Mutations in a minibinder against a DUF2267 domain-containing protein

A leucine on a helical face of the target, a DUF2267 domain-containing protein from Chelatococcus reniformis, lay between polar and charged neighbours and met both of the first two helices of a 72-residue minibinder. All structures and binding outcomes described here were computed, not measured.

Target sequence: MIKTSLHAFAERTLDAAKISSNDVRELATRILPHDIMHRDEADLLIALDRMIDDKPTAWDDLFVRLIVDFVVWSMRPTGRVNADIAAWLTTSLAAGNGPTEAGVAAALEIVREAEQVDEALVSFVLQGAQDKRRINAPLHPHRQPRAA

Starting binder sequence: MSISRKELIDILVEAYLNMPDGSEDKKKIKEVLIYLAKNPDVSKLLDYIEDENPPPRQIIYFYKKVLKSLSQ

Predicted structure:
Amino acid sequence: MIKTSLHAFAERTLDAAKISSNDVRELATRILPHDIMHRDEADLLIALDRMIDDKPTAWDDLFVRLIVDFVVWSMRPTGRVNADIAAWLTTSLAAGNGPTEAGVAAALEIVREAEQVDEALVSFVLQGAQDKRRINAPLHPHRQPRAA
Amino acid sequence: MSISRKELIDILVEAYLNMPDGSEDKKKIKEVLIYLAKNPDVSKLLDYIEDENPPPRQIIYFYKKVLKSLSQ
Repeated sequence: MIKTSLHAFAERTLDAAKISSNDVRELATRILPHDIMHRDEADLLIALDRMIDDKPTAWDDLFVRLIVDFVVWSMRPTGRVNADIAAWLTTSLAAGNGPTEAGVAAALEIVREAEQVDEALVSFVLQGAQDKRRINAPLHPHRQPRAA
Repeated sequence: MSISRKELIDILVEAYLNMPDGSEDKKKIKEVLIYLAKNPDVSKLLDYIEDENPPPRQIIYFYKKVLKSLSQ
């Protein structure tokens, strides 16, 4: 069940096709002062991130933090992303035309933060990172971190 | 400076992205990442990396040795 203020936030930002810095501050301080507590709220934020292109860096930061904290520390079992959670999350992040950069970043941070993670999420992260690398890749390959 | 589990994940993701699609090394790096993600205590692998600071290919070989040891 999504509370009225969050639903109104989604309607307003979708209608404007934009999330402003003021919108991010309002979301963090007034609308979700206790962060995400329900899967439906996560799905809504993921959908907004996919559907709205005009967003500040502050949105990406808040979005990643809220999703990671919810998936890793609020959902049960705590610290673990099992197969059911991975299936839900990857489906939500990839809806429409595939995941956003922020969606891949959130998934990667979950893999880094959680104590145990189902392989479906790891595979999702690797594919997403590969796809974003190819879209943004320069003429020559990514520089190797190798010490010669 | 010790290497953390998170830093190892970052190194292996970068190594994965730099390998040719379909290569055996790319598959093996993915297998190491899955093992690391599923297992909260990989202290022997982290100790090896901290002590030796090996390049990604050597991490793969050490991982194969650890997997053989665990499957016995």

That leucine, Leu126, packed against binder Val13, Tyr16, Lys30 and Leu33, while target Arg112, Glu113, Glu119, Arg133 and Arg134 formed salt bridges on either side. Below, residues numbered above 100 belong to the target and all others to the binder. Each candidate was built on, and compared with, the running best, initially the starting design.

(1) When Leu17→Phe, Asp21→Tyr, Lys30→Arg and Pro40→Arg were put into the binder, predicted affinity fell sharply. Leu17 had packed against target Ala129, Gln130 and Arg133, and Asp21 had paired with Arg134. Tyrosine cannot supply that negative charge, and phenylalanine may have crowded the helix, but no reliable complex was obtained to test either idea.

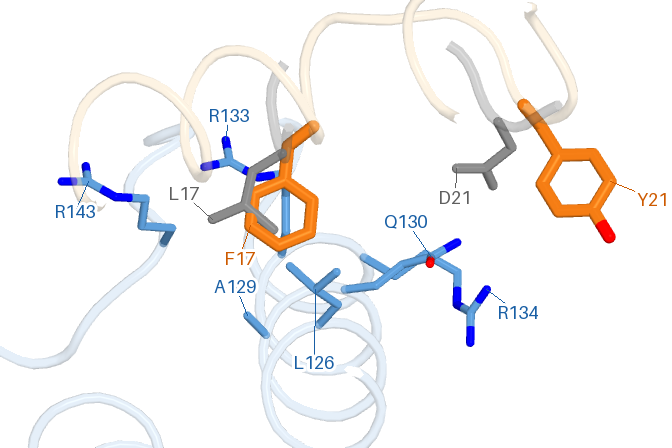
Leu17→Phe and Asp21→Tyr near target Ala129, Gln130, Arg133 and Arg134, with old side chains gray, new ones orange and target residues blue. Here and below, any dashes link polar atoms that lie close in one sampled model; a bond that most other predictions lack is treated as absent in the text.

(2) Arg5→Phe, Glu14→Asp, Ile34→Val and Pro40→Leu rendered the binder far less sticky in the prediction. Arg5 had hydrogen-bonded to the target backbone at Ala114, Glu14 had paired with Arg133, Ile34 had rested on Glu119 and Val122, and Pro40 on Gln116. With the new binding mode uncertain, the loss could not be traced to any one mutation.

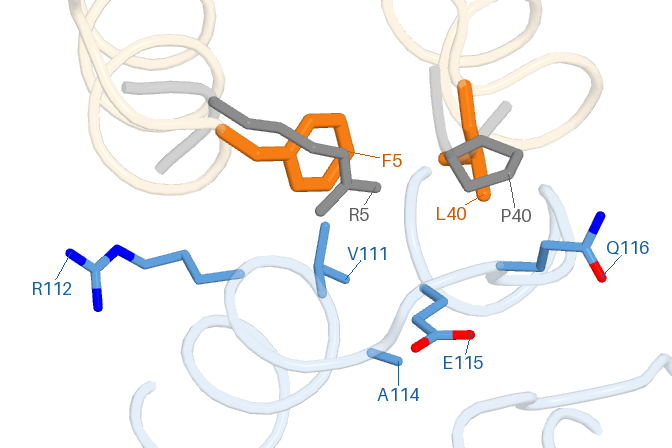
Arg5→Phe and Pro40→Leu, laid onto the earlier design's pose, near target Arg112, Ala114 and Gln116.

(3) Glu14→Tyr, Asp21→Glu and Leu33→Ala were expected to weaken binding. Glu21 kept the salt bridge to target Arg134, but Tyr14 lost the one to Arg133, and Ala33 only grazed Val122 and Leu126, where leucine had packed on the latter. The lost charge pair and thinner nonpolar packing plausibly outweighed a new hydrogen bond from the Leu17 backbone to Arg133.

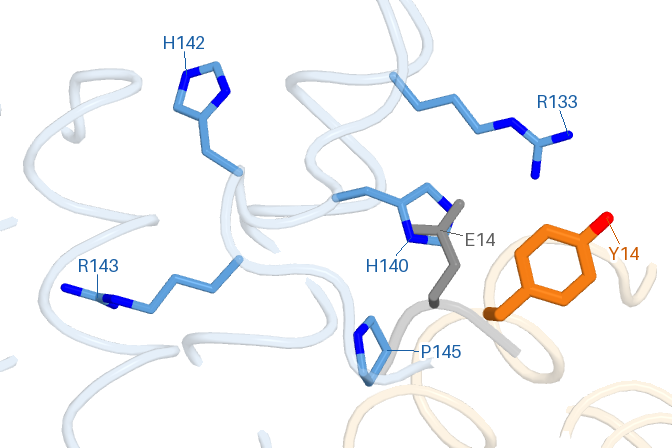
Glu14→Tyr near target Arg133, His142 and Arg143.

(4) Per the model, binding after Ile9→Glu, Leu17→Ile and Lys38→His moved steeply downward, and the binder found no dependable placement. Ile9 had packed on target Val111 and Arg112, where a carboxylate may have been costly to bury. Isoleucine at 17 also brought branching close to the helix backbone, and histidine was a poor stand-in for the charge that Lys38 had offered Glu119.

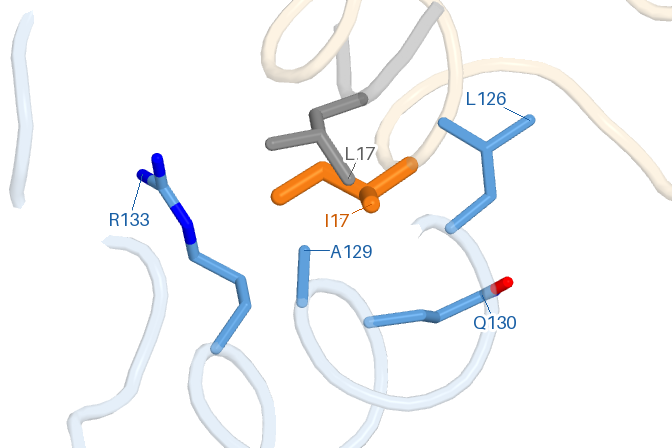
Leu17→Ile near target Leu126, Ala129, Gln130 and Arg133.

(5) The Lys30→Arg, Ile34→Asp and Pro55→Arg variant was predicted to bind about as strongly as the running best, and was not adopted. Arg30 kept the lysine's contacts with target Ser123 and Leu126, adding packing on Val122 and a hydrogen bond to the Glu119 backbone. Asp34 replaced nonpolar packing with a negative charge beside Glu119, so gain and penalty may have cancelled. Position 55 stayed off the interface.

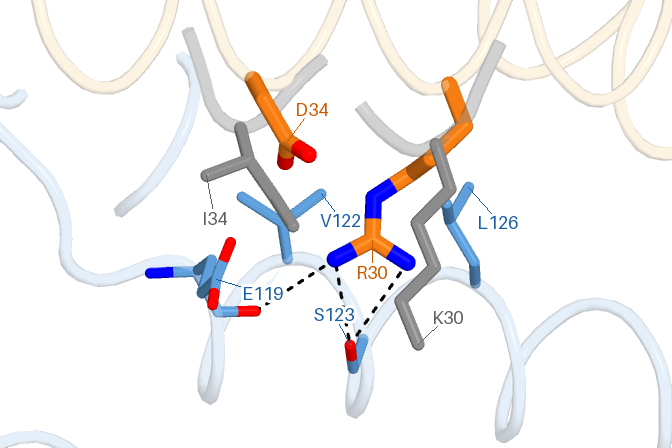
Lys30→Arg and Ile34→Asp near target Glu119, Val122, Ser123 and Leu126.

(6) With Glu14→Lys, Leu17→Lys, Ser43→Lys and Asp51→Glu in the binder, computed affinity dropped greatly. Lys14 lost the salt bridge to target Arg133, and Lys17 merely brushed Ala129 where leucine had packed broadly. Positive charges probably suited this arginine-bearing end of the helix poorly. Positions 43 and 51 made no lasting target contact.

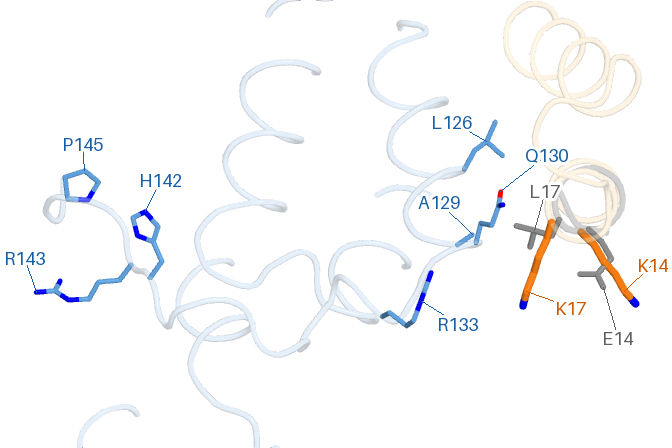
Leu17→Lys and Glu14→Lys near target Ala129, Gln130 and Arg133.

(7) Lys6→Trp, Glu14→Tyr, Asn18→Leu and Ala37→Trp made the modelled binder much less adherent, with no trustworthy complex. The charges that had paired Lys6 with target Glu113 and Glu14 with Arg133 were gone. Ala37 had lain close enough to Val117 for a hydrogen bond between backbones, so tryptophan may have lacked room there.

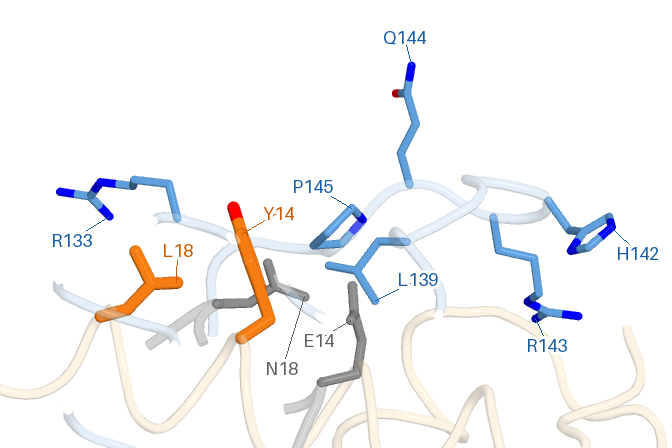
Glu14→Tyr and Asn18→Leu near target Arg133, His142 and Arg143.

(8) Ser4→Thr, Leu17→Ala, Lys38→Asn and Phe62→Tyr were predicted to strengthen binding, and this candidate became the running best. Ala17 retained only the packing on target Ala129. Asn38 exchanged the Glu119 salt bridge for packing on Gln116 and a hydrogen bond to the Val117 backbone. Ala37 now packed on Val117 instead of hydrogen-bonding to it, Val13 reached Val125, and Arg5 bonded to the Arg112 backbone. The smaller residue at 17 may have let the helices settle more snugly, although no mutation was isolated. Positions 4 and 62 lay outside the interface.

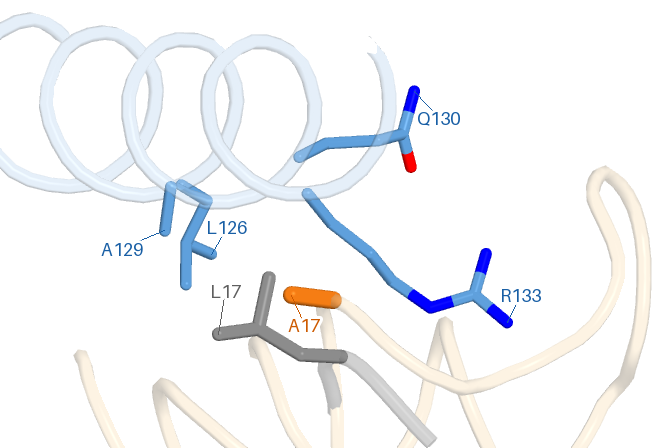
Leu17→Ala near target Leu126, Ala129, Gln130 and Arg133.

(9) According to the model, binding after Ala17→Phe, Asp21→Ala, Lys26→Glu and Pro40→Lys shifted far downward. Phe17 added packing on target Arg133, Glu26 preserved a hydrogen bond to Gln130, and Lys40 bonded to the backbone of Glu113 and Ala114. However, Val13 lost both Val125 and Leu126, and Asn18 lost its hydrogen bond to Arg133. The large ring may have propped the first helix away from the target.

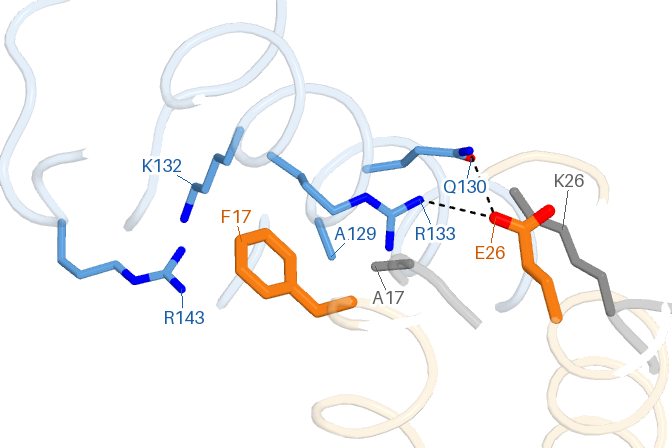
Ala17→Phe and Lys26→Glu near target Ala129, Gln130 and Arg133.

(10) The Arg5→His, Lys26→Arg and Asn38→Val variant was expected to bind far less strongly, and its position on the target was unresolved. All three original side chains had been hydrogen-bond partners: Arg5 to the backbone of Arg112 and Ala114, Lys26 to Gln130, and Asn38 to the backbone of Val117. Valine has no polar group to replace the asparagine amide, which offered one possible explanation.

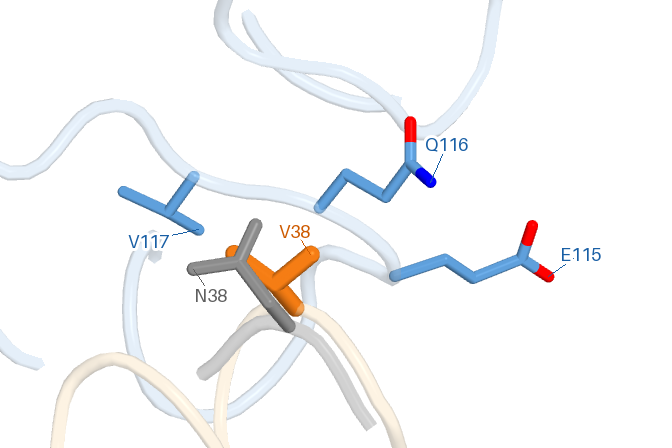
Asn38→Val, laid onto the earlier design's pose, near target Glu115, Gln116 and Val117.

(11) When Lys6→Ile, Asn18→Gln, Lys30→Arg and Ile34→Glu were introduced, predicted affinity declined steeply. Ile6 still packed on target Arg112, and Arg30 again bonded to the Glu119 backbone. Gln18 touched Arg133 without the former hydrogen bond, Glu34 placed a like charge near Glu119, and Val13 lost Val125. Since candidate 5 had tolerated an acid at 34, repulsion was probably only part of the cause.

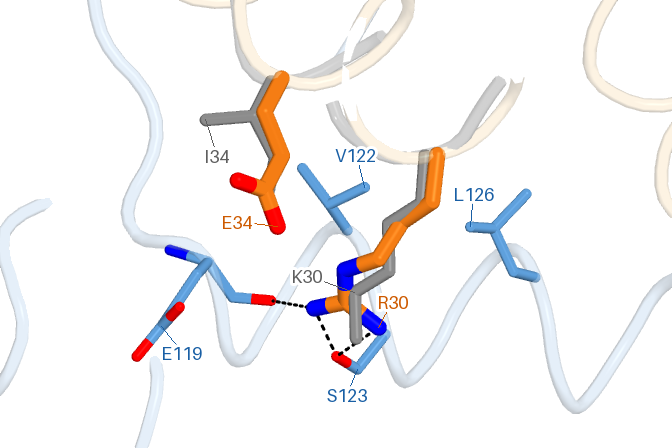
Lys30→Arg and Ile34→Glu near target Glu119, Val122, Ser123 and Leu126.

(12) Arg5→Lys, Tyr16→Trp and Leu67→Gln rendered the binder stickier in the model, and were carried forward in a new running best. Tyr16 had packed on target Leu126, whereas Trp16 spanned Leu126 and Gln130, and Ala17 also gained Gln130. Lys5 gave up the arginine's backbone hydrogen bonds, Pro40 left Glu115, and position 67 made no contact. Wider coverage by the indole ring was a plausible source of the gain, though it was not tested alone.

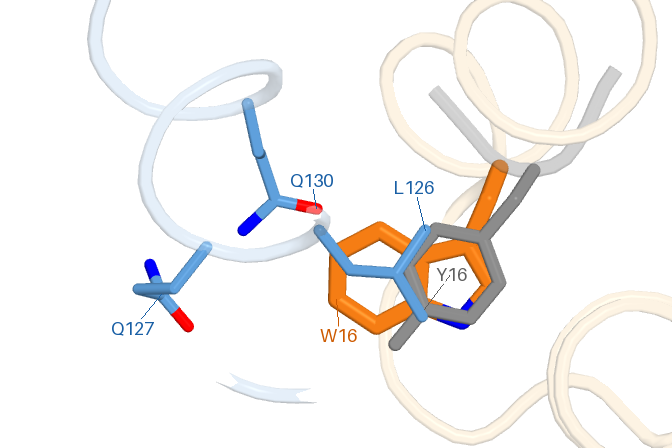
Tyr16→Trp near target Leu126, Gln127 and Gln130.

(13) Asp10→Ala, Glu52→Pro and Gln58→Glu were expected to weaken binding greatly. Ala10 still packed on target Arg112 but could not keep the salt bridge, while Lys6 gained one with Glu113 and Asn38 packed on Gln116. Positions 52 and 58 did not engage the target. Losing the polar partner of Arg112 may have mattered, as may effects on the binder's own fold.

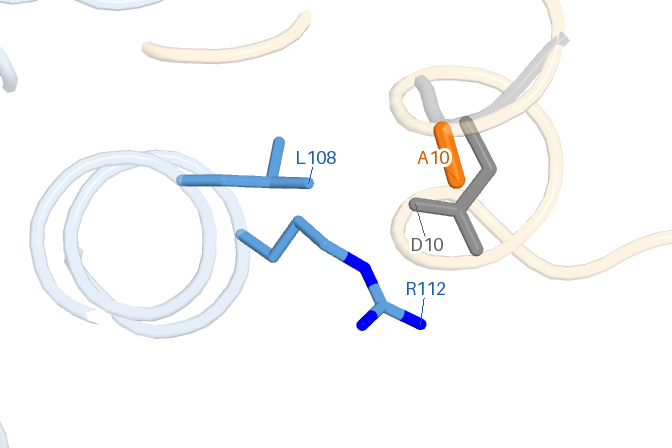
Asp10→Ala near target Leu108 and Arg112.

(14) Per the model, binding after Lys6→Arg, Val13→Asn, Glu14→Leu and Lys30→Tyr moved sharply downward, leaving no credible docked arrangement. Asparagine put a polar amide where Val13 had met target Val125 and Leu126. Lys30 had laid its hydrocarbon chain on Leu126 while its amine engaged Glu119 and Ser123, a double role that uncharged tyrosine was unlikely to fill.

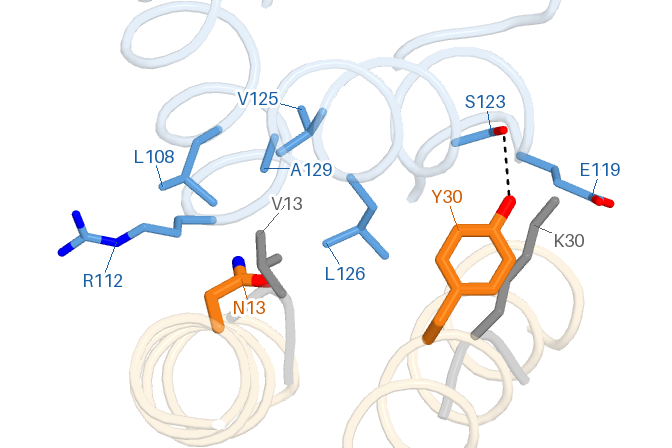
Lys30→Tyr and Val13→Asn near target Glu119, Ser123, Val125 and Leu126.

(15) The Ser2→Ala, Glu14→Ser, Lys26→Glu and Ile34→Ala variant was predicted to bind much less strongly, without a well-defined complex. Lys26 had hydrogen-bonded to target Gln130 while lying near the like charge of Arg134, so an acid was chemically reasonable there, yet the set failed to benefit. Trimming Ile34 may have left a gap over Glu119 and Val122.

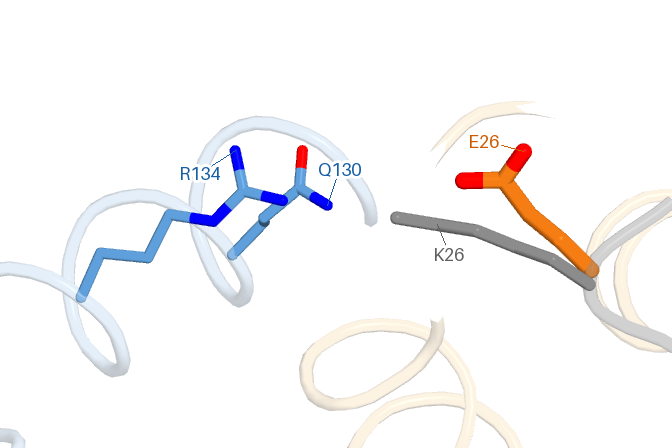
Lys26→Glu near target Gln130 and Arg134.

(16) With Asp10→Asn, Ile11→Val, Glu52→Ala and Asn53→His in place, computed affinity roughly held, and the running best was retained. Asn10 packed on target Arg112 without a salt bridge, Lys6 gained one with Glu113, and the other mutated positions stayed clear of the target. The same exchange of salt bridges had occurred in candidate 13, so that exchange alone was unlikely to explain the earlier drop.

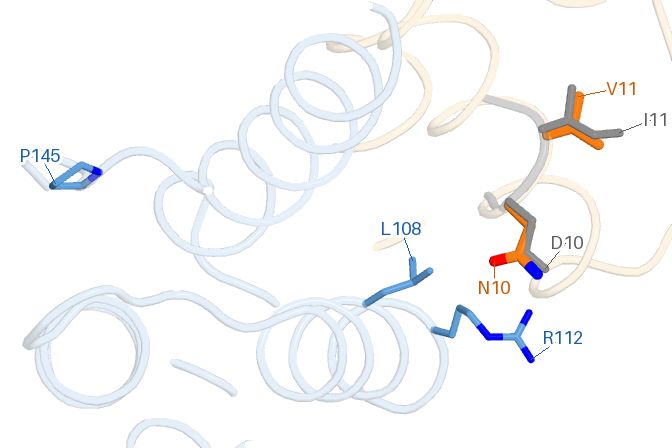
Asp10→Asn and Ile11→Val near target Leu108 and Arg112.

(17) Trp16→Met, Ala17→Leu, Ile34→Val and Asn39→His left the binder far less sticky in the calculation, and no convincing placement emerged. The mutations removed the ring covering target Leu126 and Gln130, restored bulk opposite Ala129, and shortened the side chain on Val122. They may have undone the fit developed in candidates 8 and 12.

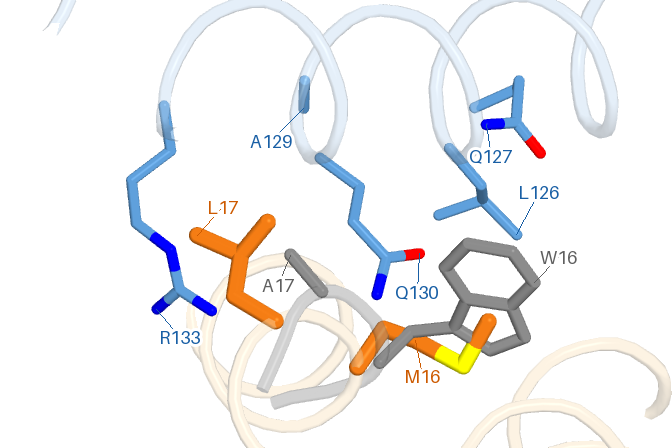
Ala17→Leu and Trp16→Met near target Leu126, Ala129 and Gln130.

(18) Ile29→Val, Gln58→Glu and Tyr61→Glu were expected to weaken binding severely. None of these positions held a target contact before or after, although Lys30 lost its packing and salt bridge with Glu119, and Ile9 gained Val111. The contacts did not account for so large a fall; disturbed packing within the binder was one possibility.

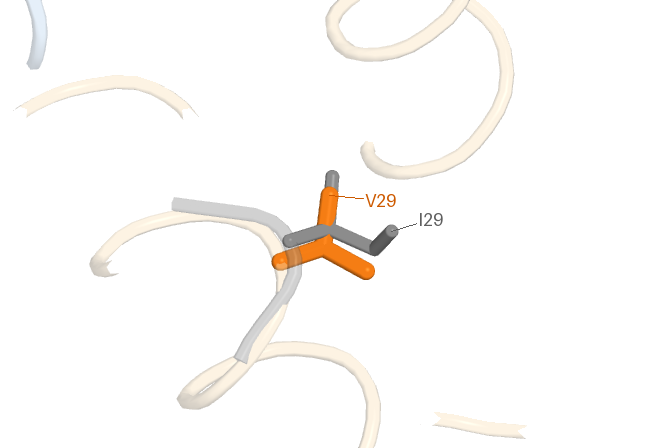
Ile29→Val, with no target residue close enough to be drawn.

Candidate 12 was the best design overall, with a confidently modelled interface and far better predicted binding than the start. It carried Ser4→Thr, Arg5→Lys, Tyr16→Trp, Leu17→Ala, Lys38→Asn, Phe62→Tyr and Leu67→Gln.

Final binder sequence: MSITKKELIDILVEAWANMPDGSEDKKKIKEVLIYLANNPDVSKLLDYIEDENPPPRQIIYYYKKVQKSLSQ

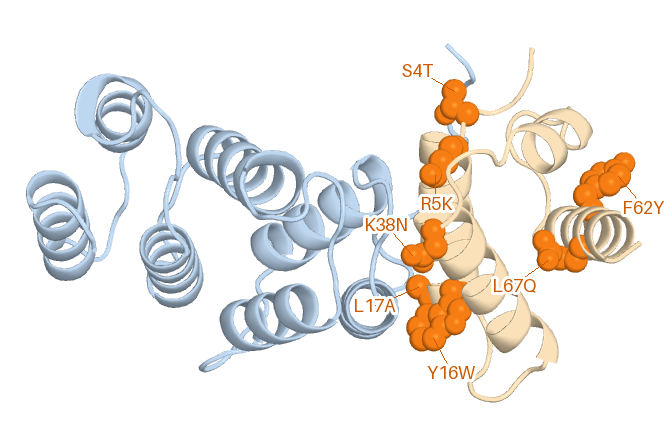
The whole final complex, with the target pale blue, the binder pale orange and side chains that differ from the start as orange spheres.

Because mutations always came in groups, the preferences at individual positions remain inferences. The predictions favored nonpolar cover for target Val122, Val125 and Leu126, supplied by binder Val13, Leu33 and Ile34, with a broad aromatic ring at 16 extending to Gln130. They favored a small residue at 17, facing Ala129, and a long basic one at 30, lying across Leu126 to reach Ser123 and Glu119.

Around this centre, the favored design placed Lys6, Ile9 and Asp10 against target Arg112, with asparagine tolerated at 10. At one edge, Asn18 and Lys26 hydrogen-bonded to Arg133 and Gln130, and Asp21 paired with Arg134. At the other, compact Ala37 packed on Val117 while the Asn38 amide bonded to its backbone. The predictions argued against sets that added bulk at 17 or 37, made 9 or 13 polar, shrank 33, or brought more positive charge toward Arg133. They also counselled care with binder residues that never touch the target, since a candidate that changed only such residues suffered a large predicted loss.